Mutating a minibinder against D,D-heptose 1,7-bisphosphate phosphatase

The target is D,D-heptose 1,7-bisphosphate phosphatase from Lachnospiraceae.

Target sequence: MKKAVFLDRDGTINVDHGYLYRREDFIYTEGAVEALRILEELGYLLIIVTNQSGIARGYYSEEDFEKLNRWMLRDLAQKGVRVAKTYFCPHYPQGRIERYAVECECRKPGTGMFRKAQKEWDLDMEQSFAVGDRLRDLSICYEYGVQGIWLGGDDTNRAGQGMVRPLWTAENLLQAAEKITLAIRR

Starting binder sequence: GEFMKEFMKRFFELASKATKEPEKIFMKMLFEFAAKYGLDGTPSEEVLKARDKFFELMEEIIEAESKR

Modelled complex:
Amino acid sequence: MKKAVFLDRDGTINVDHGYLYRREDFIYTEGAVEALRILEELGYLLIIVTNQSGIARGYYSEEDFEKLNRWMLRDLAQKGVRVAKTYFCPHYPQGRIERYAVECECRKPGTGMFRKAQKEWDLDMEQSFAVGDRLRDLSICYEYGVQGIWLGGDDTNRAGQGMVRPLWTAENLLQAAEKITLAIRR
Amino acid sequence: GEFMKEFMKRFFELASKATKEPEKIFMKMLFEFAAKYGLDGTPSEEVLKARDKFFELMEEIIEAESKR
């Protein structure tokens, strides 16, 4: 079995502008590329899992999303980072676009995209992480033993006690990669 | 356990209705609840009442945000 890091895109890999679909608006978060290289060097498959409700809302199309994704994956590859797969959910029940205005199992906090990735890549979920800047990105950790890292800031760890295992915190993706590195070496 | 799984499922579902801003508050609430009551095992009546108040407060925060 393989191990993975499940990654949100907006607010984790790229700066979140709301409904980002244009290449010229895409900006990596500070340290993101370095973090991704670290995680790949540690032996993790990098798997993007992203809600894209802008499609259901009519702000951009699936083709717009796929075009940006292809550019991003190529850019990461040129920087030495290989993303194994991108999973996205185009749905939103209150969306304007009828075929996407549905309830589904894939829209996070639903776990459908994670479960599809588990089957397609034969993943060891207990050896895997999920990283995101929104709590909904981490829903998988309560059901399948995936360890979740919330990018809301390291200050939440100061209390120390009563942490809900398997949830961690970090300030950014680079610190998350550093914490994973330390956990493996001990 | 079953209590933890149902608690966390509702927690993530409610959190997804908010913007990013209150999520630090939600995480602090979660850590404090877990420290005081735990999420393991069969919940006492006290823990069930505390859970109800926990989610009522989450809903109040979400509602207050939607009015701003």

Every structure and binding outcome here comes from a computed prediction of the interface, not from measurement.

The first design carries p.Glu13Asp/p.Leu30Asn. Glu13, in the binder's first helix, only grazes target Pro109, while Leu30, in the second helix, rests against target Val164. The variant is predicted to reduce affinity sharply, and the starting sequence remains the working design. The mutant cannot be placed reliably on the target, so its contacts are unknown. Asp and Asn both favor helices less than the residues they replace, and Asn also removes a nonpolar surface. Either mutation could be responsible.

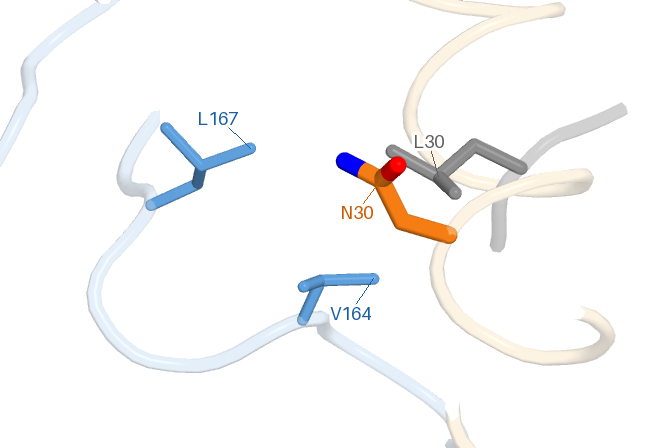
The p.Leu30Asn site near target Val164 and Leu167, with the variant overlaid on the earlier pose and the old side chain in gray, the new one in orange and target residues in blue. Only one of the repeated predictions is pictured each time, with dashes for its possible hydrogen bonds; only those that persist from model to model count as bonds in the text.

Next comes p.Phe11His/p.Lys20Arg. Binder Phe11 lies against target Leu135. Lys20, in the loop between the first two helices, touches target Asp133 and Arg134 and forms a salt bridge with the aspartate. With these mutations, predicted binding appears greatly diminished, and no dependable bound structure emerges. Histidine is probably too polar a partner for leucine, though the bulkier charged tip of arginine may also fit the loop poorly.

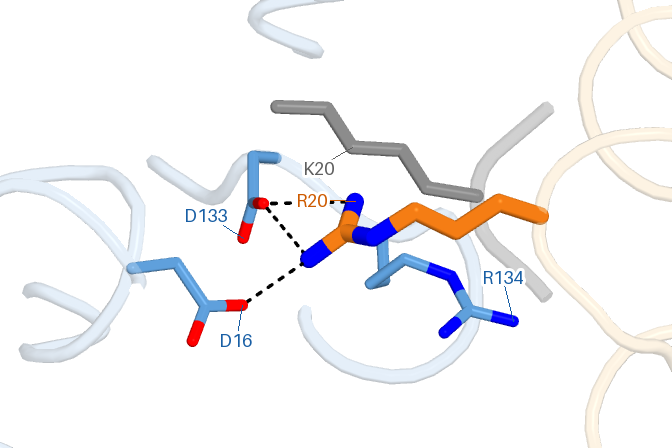
The p.Lys20Arg site with target Asp16, Asp133 and Arg134.

In p.Lys5Arg/p.Glu23Leu, the binder's Lys5 has only a glancing contact with target Tyr142. Glu23, in the second helix, lies against target Arg134, Leu135 and Trp150, makes a salt bridge with Arg134 and hydrogen bonds to the backbone of Leu135. The modelled complex weakens severely, leaving the binder's position uncertain. Leucine can make neither polar interaction, so it is the likelier cause, although this pair does not isolate it.

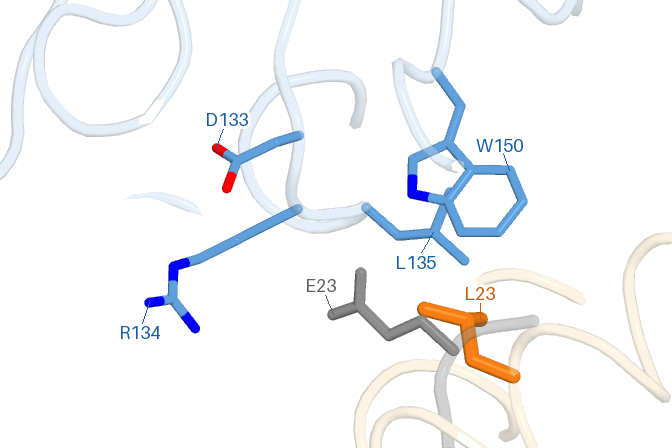
The p.Glu23Leu site with target Asp133, Arg134, Leu135 and Trp150.

The mutation p.Glu23Ile changes that glutamate alone, replacing the side chain that engages target Arg134 and the Leu135 backbone. It is predicted to be strongly affinity-reducing, with no trustworthy pose. Here the loss belongs to position 23. A carboxylate can pair with a positive charge and accept a backbone hydrogen bond at once, and nonpolar bulk apparently cannot substitute, even beside a leucine and a tryptophan.

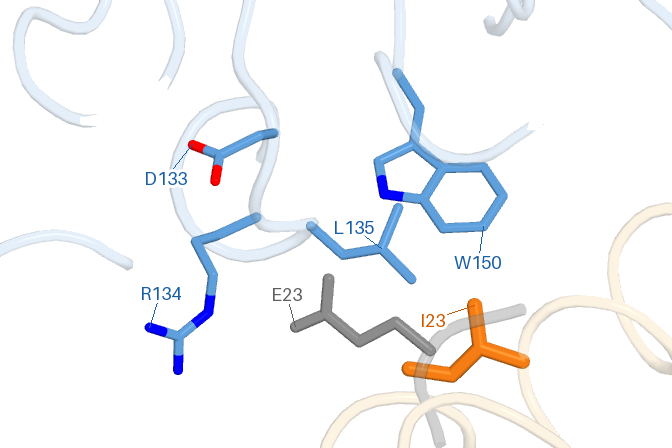
The p.Glu23Ile site with target Asp133, Arg134, Leu135 and Trp150.

The design p.Met27Glu/p.Phe31His alters the second helix further along. Binder Met27 nestles against target Leu135, Trp150 and Leu167, and Phe31 meets target Thr169. Computed binding appears much poorer, and the arrangement of the complex is unresolved. Burying a charge among the methionine's hydrophobic neighbors would be costly, which offers a plausible explanation, but the histidine may contribute too.

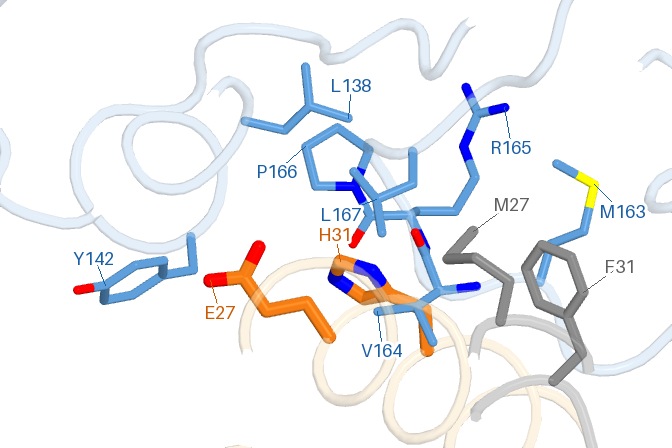
The p.Met27Glu/p.Phe31His variant overlaid on the earlier pose, with target Leu138, Tyr142 and Met163 through Leu167.

With p.Ala15Leu, a larger side chain replaces a first-helix alanine that touches target Leu135. Owing to this mutation, the complex is predicted to weaken greatly, and the binder finds no convincing placement. Leucine is hydrophobic and comfortable in helices, so size is the likely problem. There may be room for little more than a methyl group here.

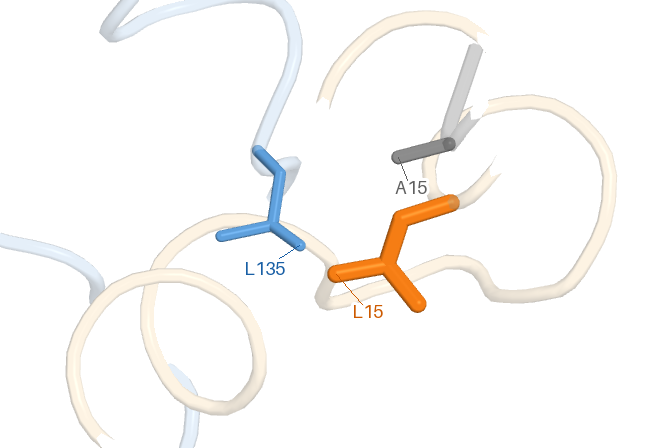
The p.Ala15Leu variant overlaid on the earlier pose, beside target Leu135.

The pair p.Phe12Gly/p.Glu23His involves both helices. Binder Phe12 spreads across target Leu135, Leu138, Ser139, Cys141 and Tyr142, while Glu23 holds target Arg134 and the Leu135 backbone. The variant is expected to lower affinity clearly, and its pose is uncertain. Glycine gives up the whole aromatic surface, and histidine lacks the negative charge. The contacts do not explain why the predicted loss is smaller than with p.Glu23Ile alone.

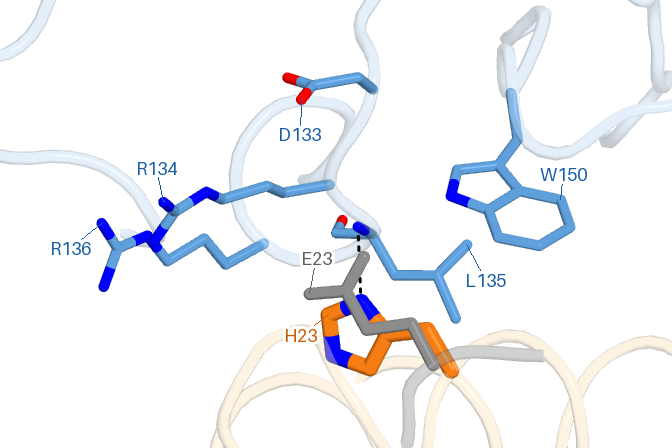
The p.Glu23His site with target Asp133, Arg134, Leu135, Arg136 and Trp150.

The following design is p.Ser16Leu. Binder Ser16, toward the end of the first helix, sits against target Pro109 and Arg136. In the presence of leucine, predicted binding appears diminished, and no reliable pose is found. A small polar residue probably suits this spot because it fits close to the proline without crowding the charged arginine.

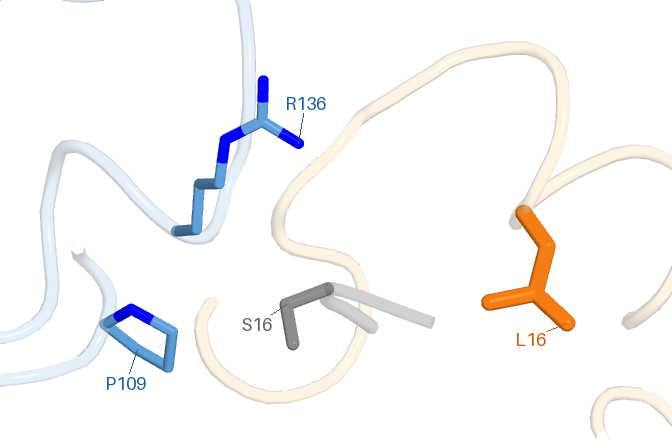
The p.Ser16Leu variant overlaid on the earlier pose, with target Pro109 and Arg136.

In p.Phe12Trp/p.Glu23Arg, the binder changes both the ring lying along the target helix from Leu135 to Tyr142 and the acid paired with target Arg134. The computed complex weakens drastically and has no well-defined structure. Arginine would bring like charges together where a salt bridge stood. That alone might suffice, so this design says little about whether tryptophan fits at position 12.

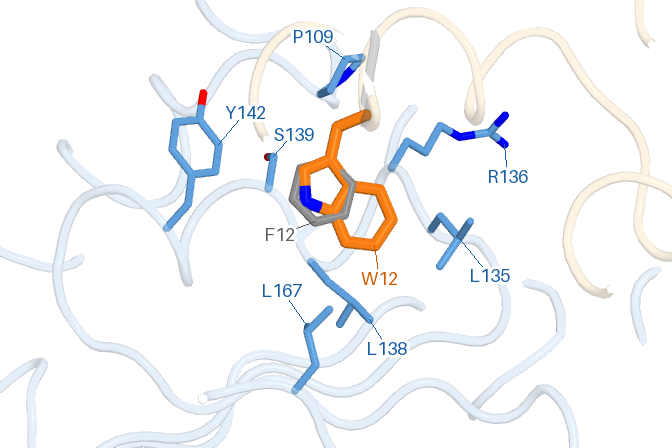
The p.Phe12Trp site overlaid on the earlier pose, with target Pro109, Leu135, Arg136, Leu138, Ser139, Tyr142 and Leu167.

The design p.Glu23Trp/p.Phe31Lys replaces the same glutamate, along with the binder phenylalanine that touches target Thr169. It is predicted to cut affinity heavily, again without a credible bound pose. Tryptophan is large and cannot reproduce the carboxylate's interactions, while lysine swaps a flat ring for a flexible, charged chain. Their effects cannot be separated.

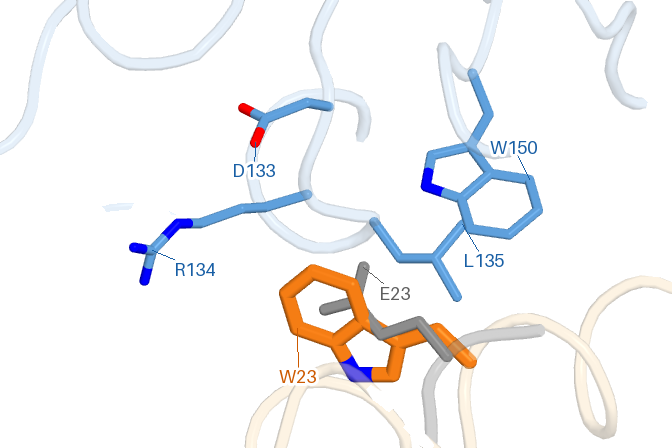
The p.Glu23Trp site with target Asp133, Arg134, Leu135 and Trp150.

Next is p.Lys9Arg/p.Phe31Tyr. Binder Lys9, in the first helix, has no lasting contact with the target, and Phe31 touches target Thr169. With this pair, predicted binding appears enhanced, and the variant becomes the working design. Arg9 reaches target Tyr142. Tyr31 contacts target Thr156, Asn157 and Thr169 and hydrogen bonds to the backbone of Leu167. Meanwhile, binder Leu39 leaves target Val164, and Lys20 stops packing against target Asp133 but keeps its salt bridge. Tyrosine preserves the ring and adds a hydroxyl that finds a partner, an appealing explanation for the gain, though neither mutation is tested alone.

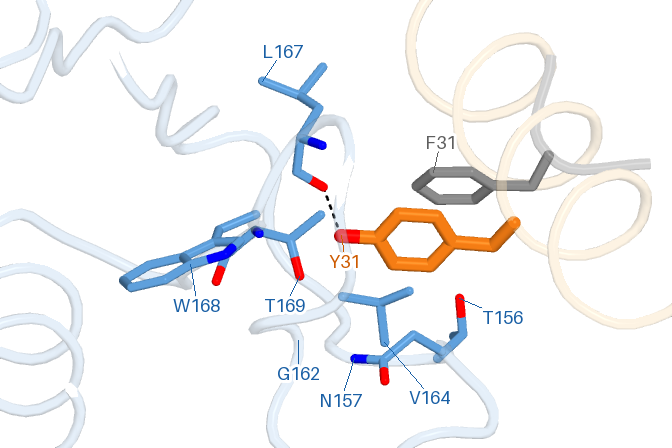
The p.Phe31Tyr site with target Thr156, Asn157, Gly162, Val164, Leu167, Trp168 and Thr169.

On that background comes p.Met4Glu. Met4, near the start of the binder's first helix, leans on target Pro166 in the working design. The complex is predicted to strengthen, so this mutation is carried forward with the previous two. Glu4 makes no persistent target contact. Binder Tyr31 now touches Pro166, and Arg9 loses its contact with target Tyr142. The benefit may be indirect, through a small repositioning of the binder or because a negative charge suits the beginning of a helix. The contacts do not settle the cause.

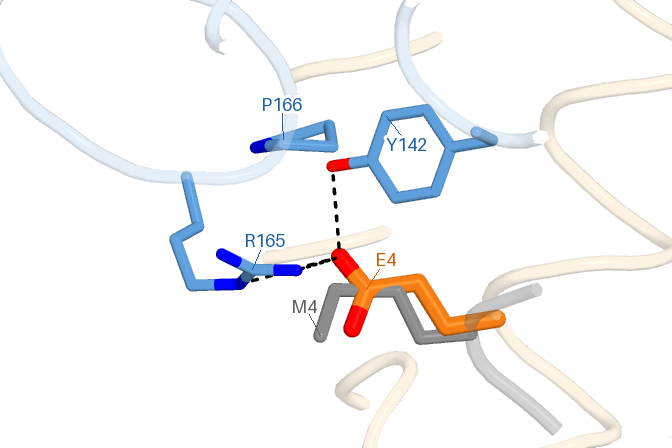
The p.Met4Glu site with target Tyr142, Arg165 and Pro166.

The mutation p.Ala15Val revisits the binder's alanine, which now only brushes target Leu135. This variant is predicted to lose a great deal of affinity and yields no reliable pose. Valine is smaller than leucine, but it branches close to the backbone and is less favorable in helices. Together, the two substitutions suggest a tight space. A residue can matter for being small even when it hardly touches the target.

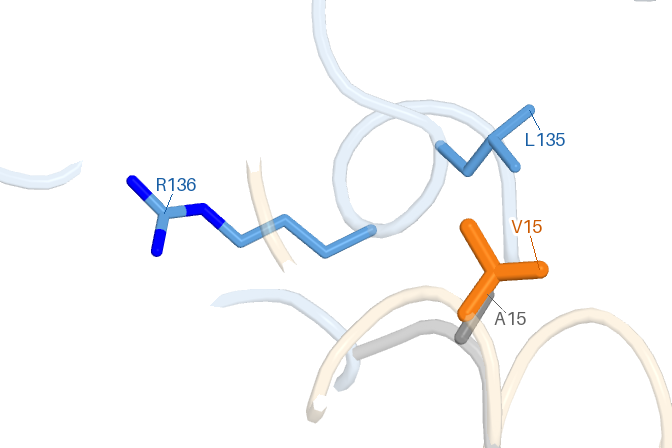
The p.Ala15Val variant overlaid on the earlier pose, with target Leu135 and Arg136.

With p.Tyr31Trp, attention returns to the second helix. In the working design, Tyr31 contacts target Asn157, Val164 and Pro166 and hydrogen bonds to the Leu167 backbone. Modelled binding appears diminished, so tyrosine stays. Trp31 does have a defined position, against target Arg158, Val164 and Thr169, but the hydrogen bond is gone, as are the contacts with Asn157 and Pro166. This single mutation supports the idea that tyrosine's shape and hydroxyl matter more than aromatic bulk.

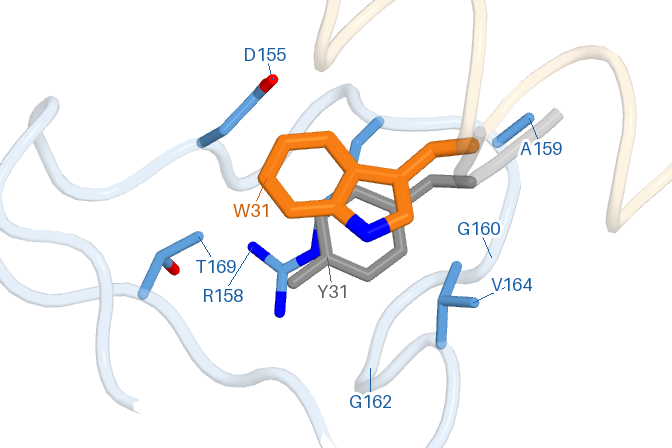
The p.Tyr31Trp site with target Asp155, Arg158, Ala159, Gly160, Gly162, Val164 and Thr169.

The design p.Glu23Arg/p.Leu30Asn combines two mutations seen earlier with other partners. Binder Glu23 still meets target Arg134, Leu135 and Trp150 and retains both polar interactions, whereas Leu30 no longer touches the target consistently. The predicted complex weakens markedly, and its geometry is uncertain. Reversing the charge beside Arg134 is the likeliest cause, although asparagine could also unsettle the binder's helix.

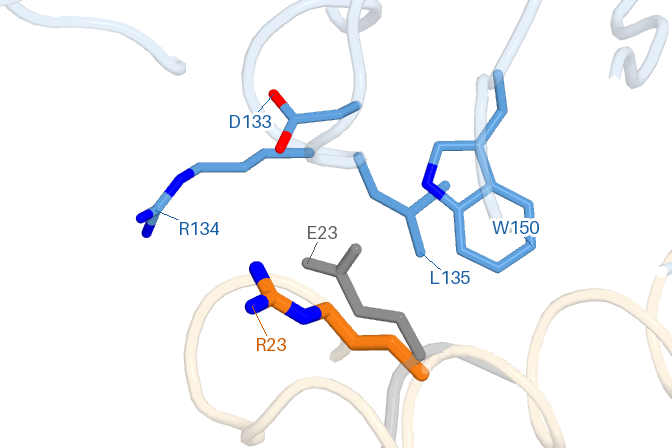
The p.Glu23Arg site with target Asp133, Arg134, Leu135 and Trp150.

In p.Met8Glu, the residue replaced is a first-helix methionine that lies against target Tyr142. The mutation is predicted to reduce affinity steeply, with no dependable placement of the binder. Methionine's flexible, nonpolar chain suits an aromatic ring, whereas a carboxylate probably pays a penalty for shedding water there. The same substitution is favorable one helical turn away, at position 4, which shows how much the surroundings matter.

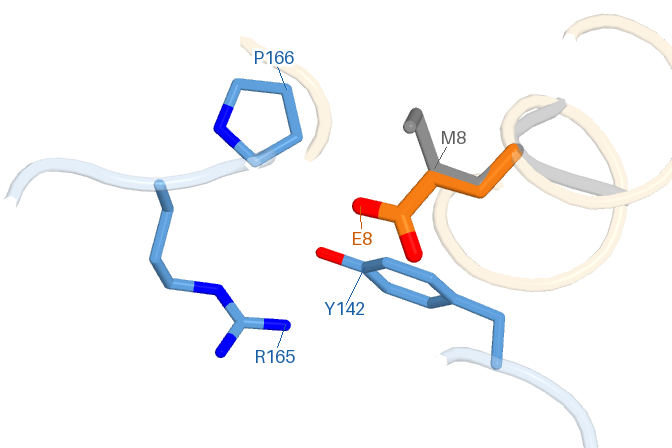
The p.Met8Glu variant overlaid on the earlier pose, with target Tyr142, Arg165 and Pro166.

The best design overall is p.Met4Glu/p.Lys9Arg/p.Phe31Tyr. It is predicted to bind far better than the starting sequence, and its modelled interface is well defined, including a salt bridge between binder Glu32 and target Arg158.

Final binder sequence: GEFEKEFMRRFFELASKATKEPEKIFMKMLYEFAAKYGLDGTPSEEVLKARDKFFELMEEIIEAESKR

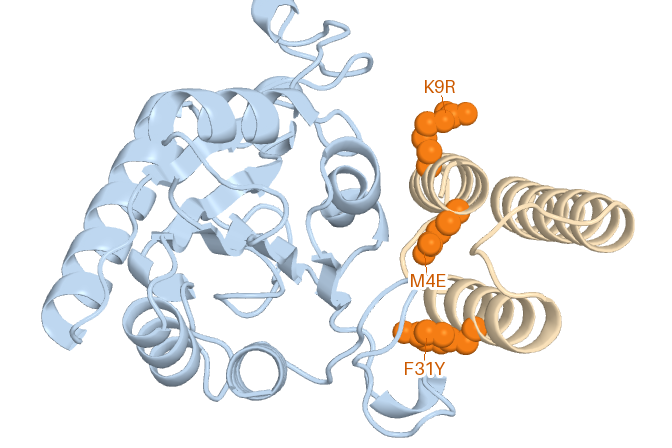
The whole final complex, with the target in pale blue, the binder in pale orange and the side chains that differ from the start as orange spheres.

Against this target, the predictions favor a hydrophobic center with well-placed polar groups around it. Binder Met8, Phe11, Phe12 and Met27 together cover target Leu135, Leu138, Tyr142, Trp150 and Leu167, and are best kept nonpolar, though only Met8 is tested alone. Position 23 favors glutamate, which engages both target Arg134 and the Leu135 backbone, with binder Lys20 pairing with target Asp133 nearby. Position 31 favors tyrosine, whose hydroxyl can reach the target's Leu167 backbone. Positions 15 and 16 favor small residues, and position 4 does better with glutamate than methionine, while the contribution of Arg9 is unresolved. The predictions argue against removing the acid at 23, adding bulk at 15 or 16, putting charge into the hydrophobic center, and enlarging Tyr31 to tryptophan.